Researcher: A tryptophan sits in a loop at the binding site on our target, Immunity protein 8 from Bacteroidota. The binder is a nanobody, and both chains are numbered sequentially.

Target: MIPEIFKQDTNLDILVFGFDVNVNYVYNWPSKRIDEKEPTVVHLEFRSDSQIIPGTGYRSHFLFSAFLTRCGYGSIQELAVALGEHLAIENGYEPPQAEQQLSLF

Starting nanobody: QVQLVESGGGLVQPGGSLRLSCAASGFIFSYFDMGWYRQAPGKQRELVARFFSDGRTYYADSVKGRFTISGDNAKNTVYLQMNSLKPEDTAVYYCNARGPNPDNPFGNLEYWGQGTQVTVSS

Folding the sequences together gives this model.
């Protein structure tokens, strides 16, 4: 059972490693689904003027809503921050603690 | 088997027009957004335009007002209408599809076509 807090469309301003990121969250994508038997997909759109979001400062992300049943996040904001941090690291961002780390590779 | 097949590239003079097509198969088209990227020699691949399944679009600033992306869900095909072409638009244009990964909610499935060459030269 998906927690009710995820069953909404919303726009959020979050911090990803200290950088401002705007997130547009859509629970039931696409909203005009013809076949109601198909699984629900969540769509997030990340936008930032900083380098923290890959490419041109825009990144879409999709996930099947079944993940939300047991994802362990308490809010859309927590989910969005976790996804944004994952995307940033996947794009090569090194978190601020890296400057004191001796990652010699 | 997933396939993205681009067509419609070619040689055109500055100010000319081309229409690219990308026919998709092997995945549930309604779950994926479609996009066009381009890569010029010696440069990194860059996003040109995206077409979302709900009909919304996104364009890179360098092509706004000149390029139009559209889709035909019945044919599983996305198009890129390119008008007022400039020499700077010369590149290989790649079709891209991105959608949910059933095995990893933090990742997306991503597919690429083989590319079609667009050359703008007088």
């Amino acid at each position: 059972m998906i927690p009710e807090i995820f069953k909404q469309d919303t726009n959020l301003d979050i911090l990803v490693f200290g950088f401002d990121v705007n997130v547009n969250y859509v629970y039931n994508w696409p909203s005009k689904r013809i076949d109601e038997k198909e699984p629900t997909v969540v769509h997030l759109e990340f936008r930032s003027d900083s380098q923290i979001i890959p490419g041109t400062g825009y990144r879409s992300h999709f996930l099947f809503s079944a993940f939300l049943t047991r994802c362990g996040y308490g809010s859309i904001q927590e989910l969005a921050v976790a996804l944004g941090e994952h995307l940033a690291i996947e794009n090569g961002y090194e978190p601020p603690q890296a400057e004191q780390q001796l990652s010699l590779f | 088997q997933v396939q993205l097949v681009e067509s419609g590239g070619g040689l055109v003079q500055p100010g000319g027009s081309l229409r690219l097509s990308c026919a998709a198969s092997g995945f549930i088209f309604s779950y994926f957004d479609m996009g066009w990227y381009r890569q010029a020699p010696g440069k990194q691949r860059e996003l040109v335009a995206r077409f979302f399944s709900d009909g919304r679009t996104y364009y890179a600033d360098s092509v706004k007002g000149r390029f139009t992306i559209s889709g035909d869900n019945a044919k599983n095909t996305v198009y890129l209408q390119m008008n007022s072409l400039k020499p700077e638009d010369t590149a290989v244009y790649y079709c891209n599809a991105r959608g949910p990964n059933p095995d990893n909610p933090f990742g997306n499935l991503e597919y690429w076509g083989q590319g079609t060459q667009v050359t703008v030269s007088s």

Modeller: Every structure and effect here is a computed prediction of the interface, not a measurement. Each step changes the binder and is compared with the current lead.

Researcher: Does S30H/S53G, in CDR1 and CDR2, disrupt association with the target?

Modeller: No, predicted association improves, and this becomes the current lead. S30 only grazes the target, whereas the longer H30 packs against target P30 and I34 and hydrogen-bonds to E38. G53 gives up serine's hydrogen bond to that tryptophan, W29. This step alone cannot separate their effects.

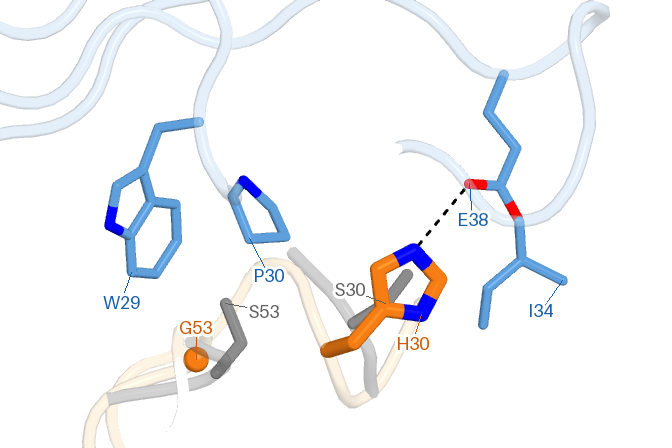
S30H/S53G near target W29, P30, I34 and E38, with old side chains gray, new ones orange and target residues blue. In every panel, a dashed line is a polar contact in that particular model; the text follows the consensus of the predictions, so the two can differ.

Researcher: After D33Y/P102T, does binding go down?

Modeller: Yes, predicted binding falls sharply, with no reliable pose. In the lead, CDR1's D33 hydrogen-bonds to target S60 and lies against F62, while CDR3's P102 rests on F64. Tyrosine may crowd its spot, or threonine may loosen the loop.

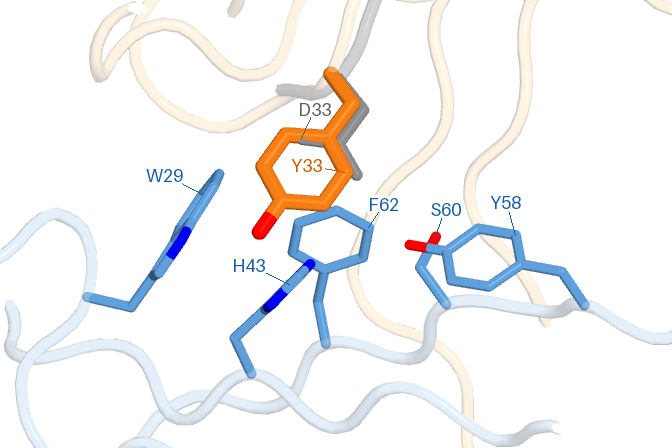
D33Y laid onto the earlier pose, near target H43, S60 and F62.

Researcher: Does Y31G/F52L/N101F hold on more tightly?

Modeller: Seemingly not; its predicted grip is far looser and its placement uncertain. It removes Y31's packing on target P30, P39 and V41 and its hydrogen bonds to E38 and the P39 backbone. It also replaces F52, which leans on target Y58, and enlarges N101, which skims F64. No single change can be blamed.

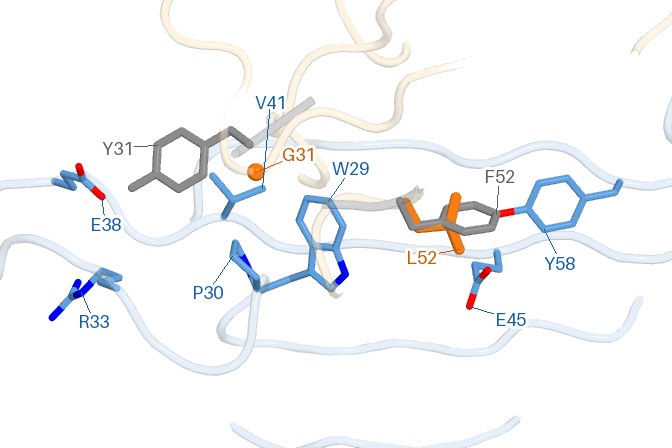
Y31G/F52L laid onto the earlier pose, near target P30, E38, V41 and Y58.

Researcher: What does F106H, in CDR3, do to affinity?

Modeller: Lowers it, in the prediction. F106 nestles against target Y73 and the helix residues A82, L83 and H86, with a backbone hydrogen bond to H86. Histidine keeps no stable contact, and the binder sits differently. Its ring is probably too polar for this largely hydrophobic patch.

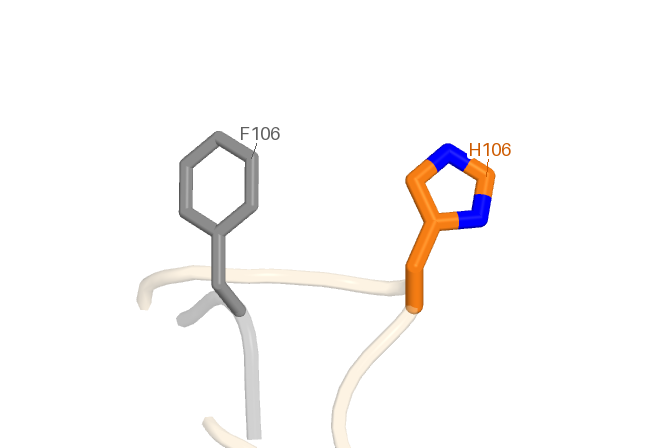
F106H, with the old binder laid onto the new pose and no target residue close enough to draw.

Researcher: Say we engineer in Y31H. Gain, loss, or no real change?

Modeller: A predicted gain, so we carry it forward. Of tyrosine's contacts, histidine keeps only the packing on target V41, while binder R98 now rests against target R59. The smaller ring may fit more easily, but the contacts don't explain the gain.

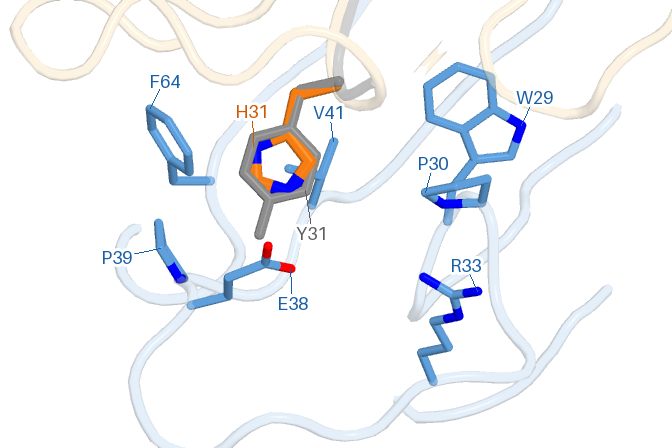
Y31H near target P30, E38, P39 and V41.

Researcher: Does F106R disrupt association?

Modeller: Yes, predicted association is badly disrupted. Arginine keeps no lasting hold on the target patch around L83, and the pose shifts. A charged group seems a poor replacement for a nonpolar ring there.

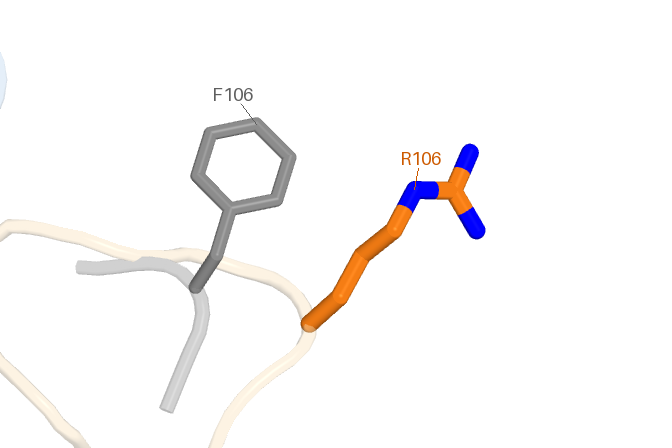
F106R, with the old binder laid onto the new pose and no target residue within drawing range.

Researcher: With N101Y/N108V in CDR3, does binding drop?

Modeller: Yes, steeply, as modelled. Y101 merely brushes target F64, as asparagine does. N108 packs on target H61 and F62 and hydrogen-bonds to the F62 backbone, which valine's side chain cannot do; V108 scarcely reaches the target. Binder R98 and F106 also lose target R59 and Y73, respectively. The missing bond is a plausible cause, though not isolated.

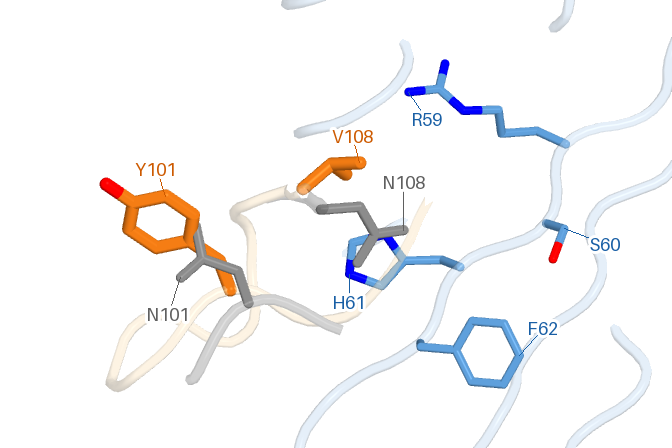
N101Y/N108V near target R59, S60, H61 and F62.

Researcher: Does D54F/P100D grip more tightly?

Modeller: Apparently not; the predicted grip is much weaker and the pose changes. CDR2's D54 hydrogen-bonds to target W29 and packs on it and P30, whereas F54 just grazes K32. CDR3's P100 covers target V41, F62, L63 and F64. D100 keeps only F64 and forms a salt bridge with R70, probably poor compensation for leaving that hydrophobic surface.

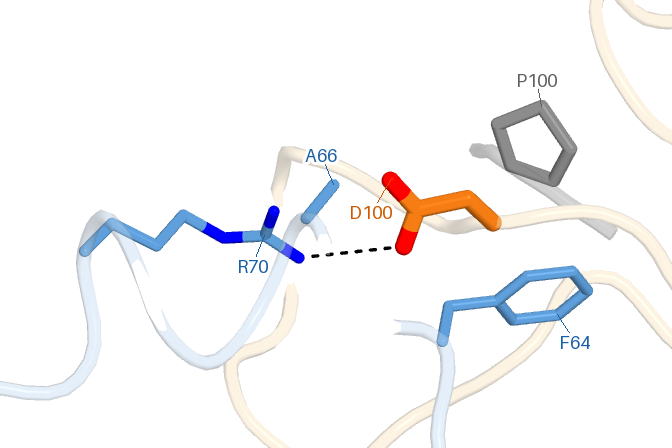
P100D near target F64, A66 and R70, with the old binder laid onto the new pose.

Researcher: What does reverting with H30S do to affinity?

Modeller: It lowers predicted affinity. Serine loses the packing on target P30 and the hydrogen bond to E38, although binder R98 gains a bond to the target's S60 backbone. This isolates H30 as useful, probably through its reach.

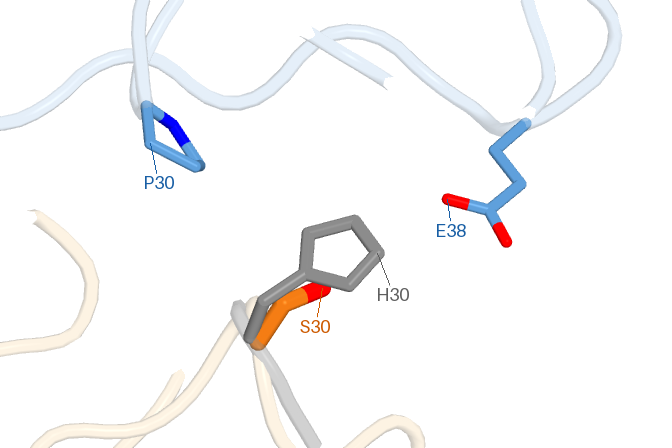
H30S near target P30 and E38.

Researcher: Suppose we make F106N. Gain, loss, or neither?

Modeller: A large predicted loss. Asparagine packs only on target H86. Elsewhere, binder D54, R98 and P100 lose their packing on target W29, R59 and L63, respectively. Like histidine and arginine, it suggests that this patch needs hydrophobic bulk.

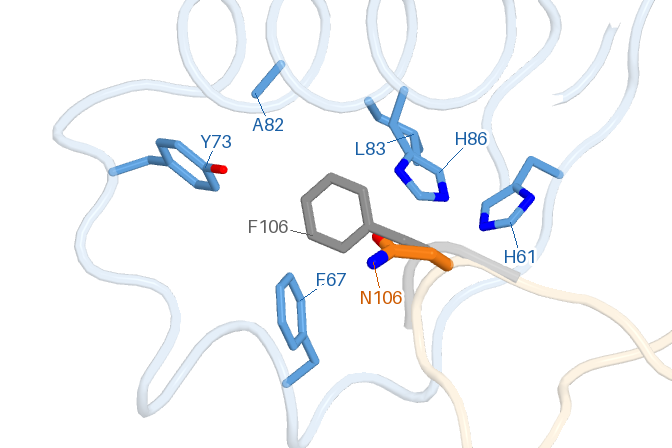
F106N near target Y73, A82, L83 and H86.

Researcher: Does D54I disrupt association?

Modeller: Yes, association is predicted to weaken. Isoleucine cannot supply aspartate's hydrogen bond to target W29 and finds no steady partner, while binder F52 slips off target Y58. Even beside a tryptophan, a small polar residue seems preferable here.

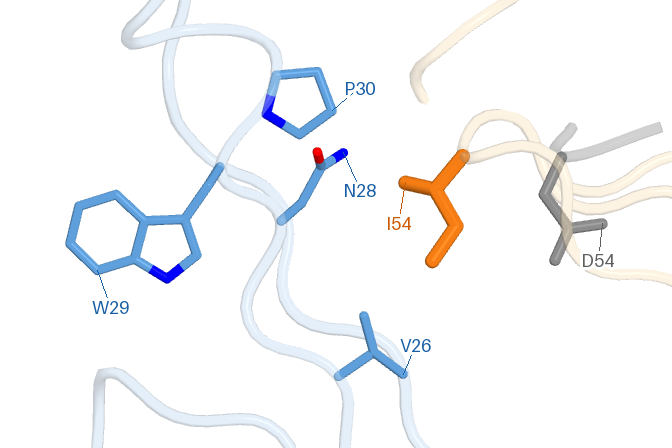
D54I near target N28, W29 and P30.

Researcher: After P102Q, does binding go down?

Modeller: Yes, predicted binding declines, though the contacts don't show why. Glutamine still rests on target F64, binder F106 gains target F67, and binder R98 bonds to the target's S60 backbone. Proline's rigidity may help shape CDR3.

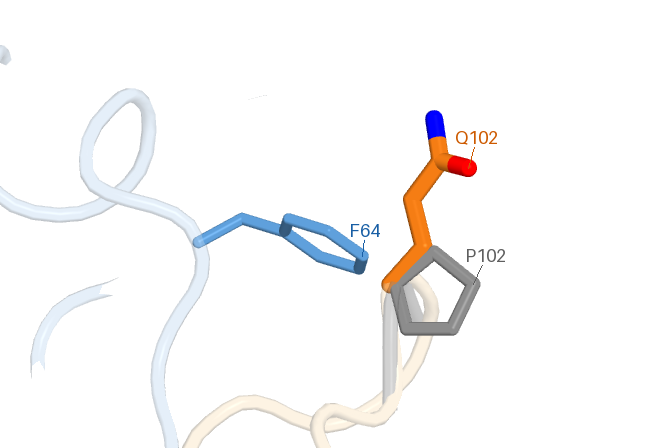
P102Q beside target F64.

Researcher: Does I28E/F52I hold on more tightly?

Modeller: Seemingly not; the modelled grip loosens. CDR1's I28 lightly touches target E38, so glutamate puts like charges together. I52 trades target Y58 for W29 and H43, and binder R56 no longer sits near the like-charged target R47. Repulsion at E38 or the lost aromatic ring could be responsible.

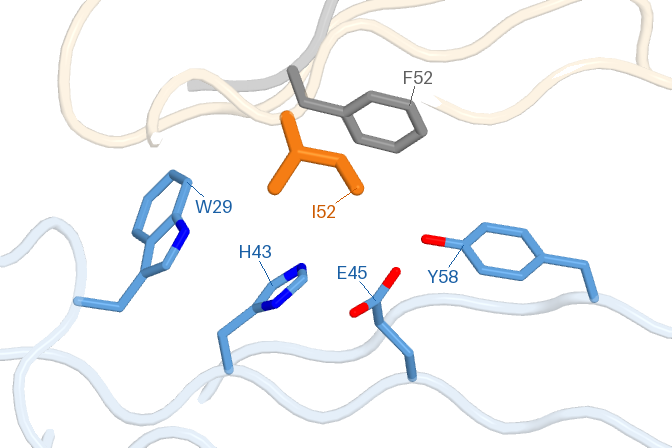
F52I near target W29, H43, E45 and Y58.

Researcher: What does R98N, in CDR3, do to affinity?

Modeller: It raises predicted affinity, and this is now the current lead. R98 presses a positive charge against target R59, while neutral N98 only skims F62. Binder N108 exchanges its packing on target H61 for a hydrogen bond to the S60 backbone. Relief of repulsion is a likely reason.

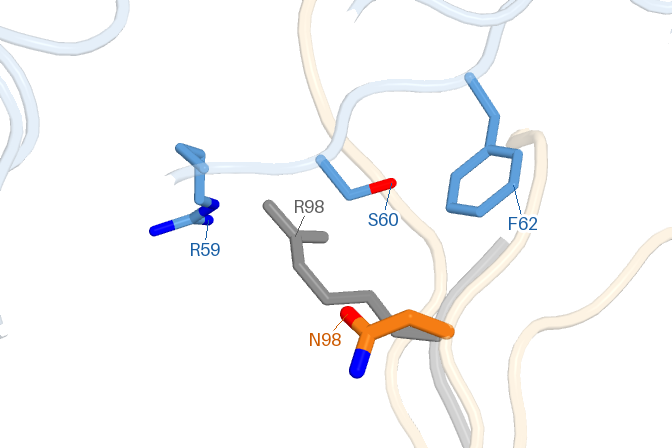
R98N near target R59, S60 and F62.

Researcher: Say we introduce Y58N/G107R/L109A. Gain, loss, or no real change?

Modeller: A predicted gain, and all three carry forward. Binder positions 58 and 109 make no stable target contact before or after. In CDR3, G107 hardly touches target H61 and F62, whereas R107 reaches E90 on the helix and forms a salt bridge. That may explain the gain, but the other changes could contribute.

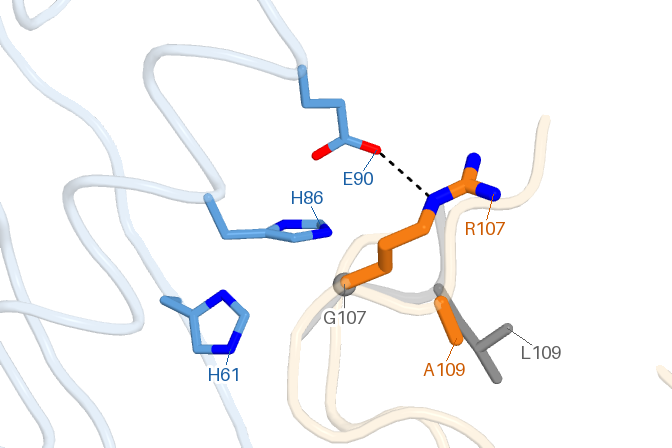
G107R/L109A near target H61, H86 and E90.

Researcher: Does R107Q disrupt association?

Modeller: No, predicted association is essentially unaffected, and the current lead keeps R107. Glutamine replaces the salt bridge with a hydrogen bond to target E90, suggesting that a long polar side chain suffices without the charge.

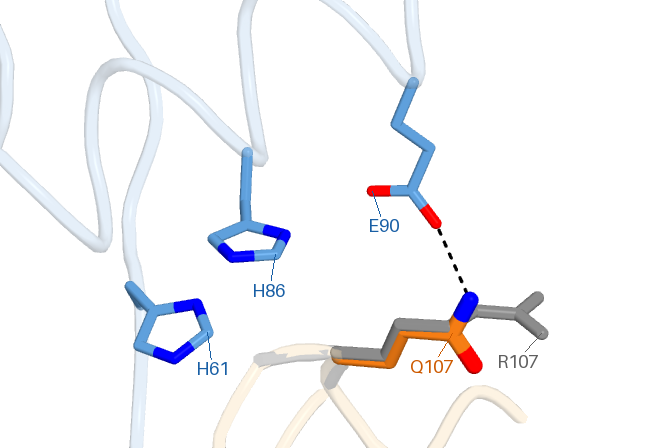
R107Q near target H61, H86 and E90.

Researcher: Which design is best overall?

Modeller: The one carrying S30H/Y31H/S53G/Y58N/R98N/G107R/L109A. Its modelled interface is confident, and its predicted binding is far better than at the start.

Final nanobody: QVQLVESGGGLVQPGGSLRLSCAASGFIFHHFDMGWYRQAPGKQRELVARFFGDGRTNYADSVKGRFTISGDNAKNTVYLQMNSLKPEDTAVYYCNANGPNPDNPFRNAEYWGQGTQVTVSS

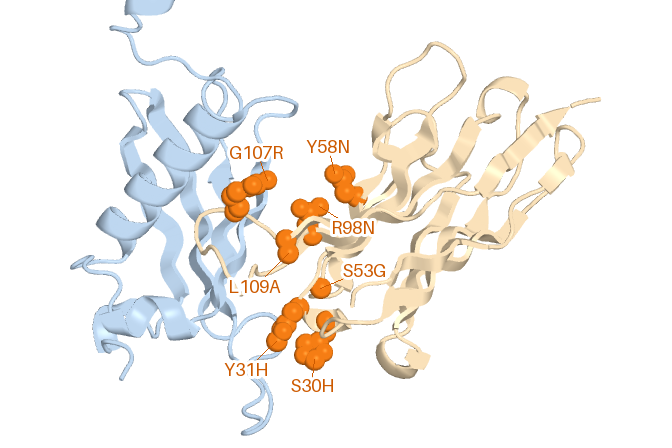
The final complex, with the target pale blue, the binder pale orange and side chains that differ from the start as orange spheres.

Researcher: So what does this target want from a binder?

Modeller: The predictions favor a hydrophobic CDR3 anchor, with F106 against target A82, L83 and H86, and prolines at 100 and 102 on the surface around target F64. Around it, they favor histidines at binder 30 and 31 by target E38 and V41, aspartate at 54 beside target W29, and neutral asparagine at 98. Arginine and glutamine at 107 serve about equally against target E90.

The lead also keeps D33 bonded to target S60, F52 on target Y58 and N108 bonded to the target backbone, though these are only changed in combinations. Its R56 forms a salt bridge with target E45 and is never varied.

The predictions argue against polar or charged residues at binder 106, bulky hydrophobic ones at 54 and positive charge beside target R59, and more tentatively against acids at 28 or 100.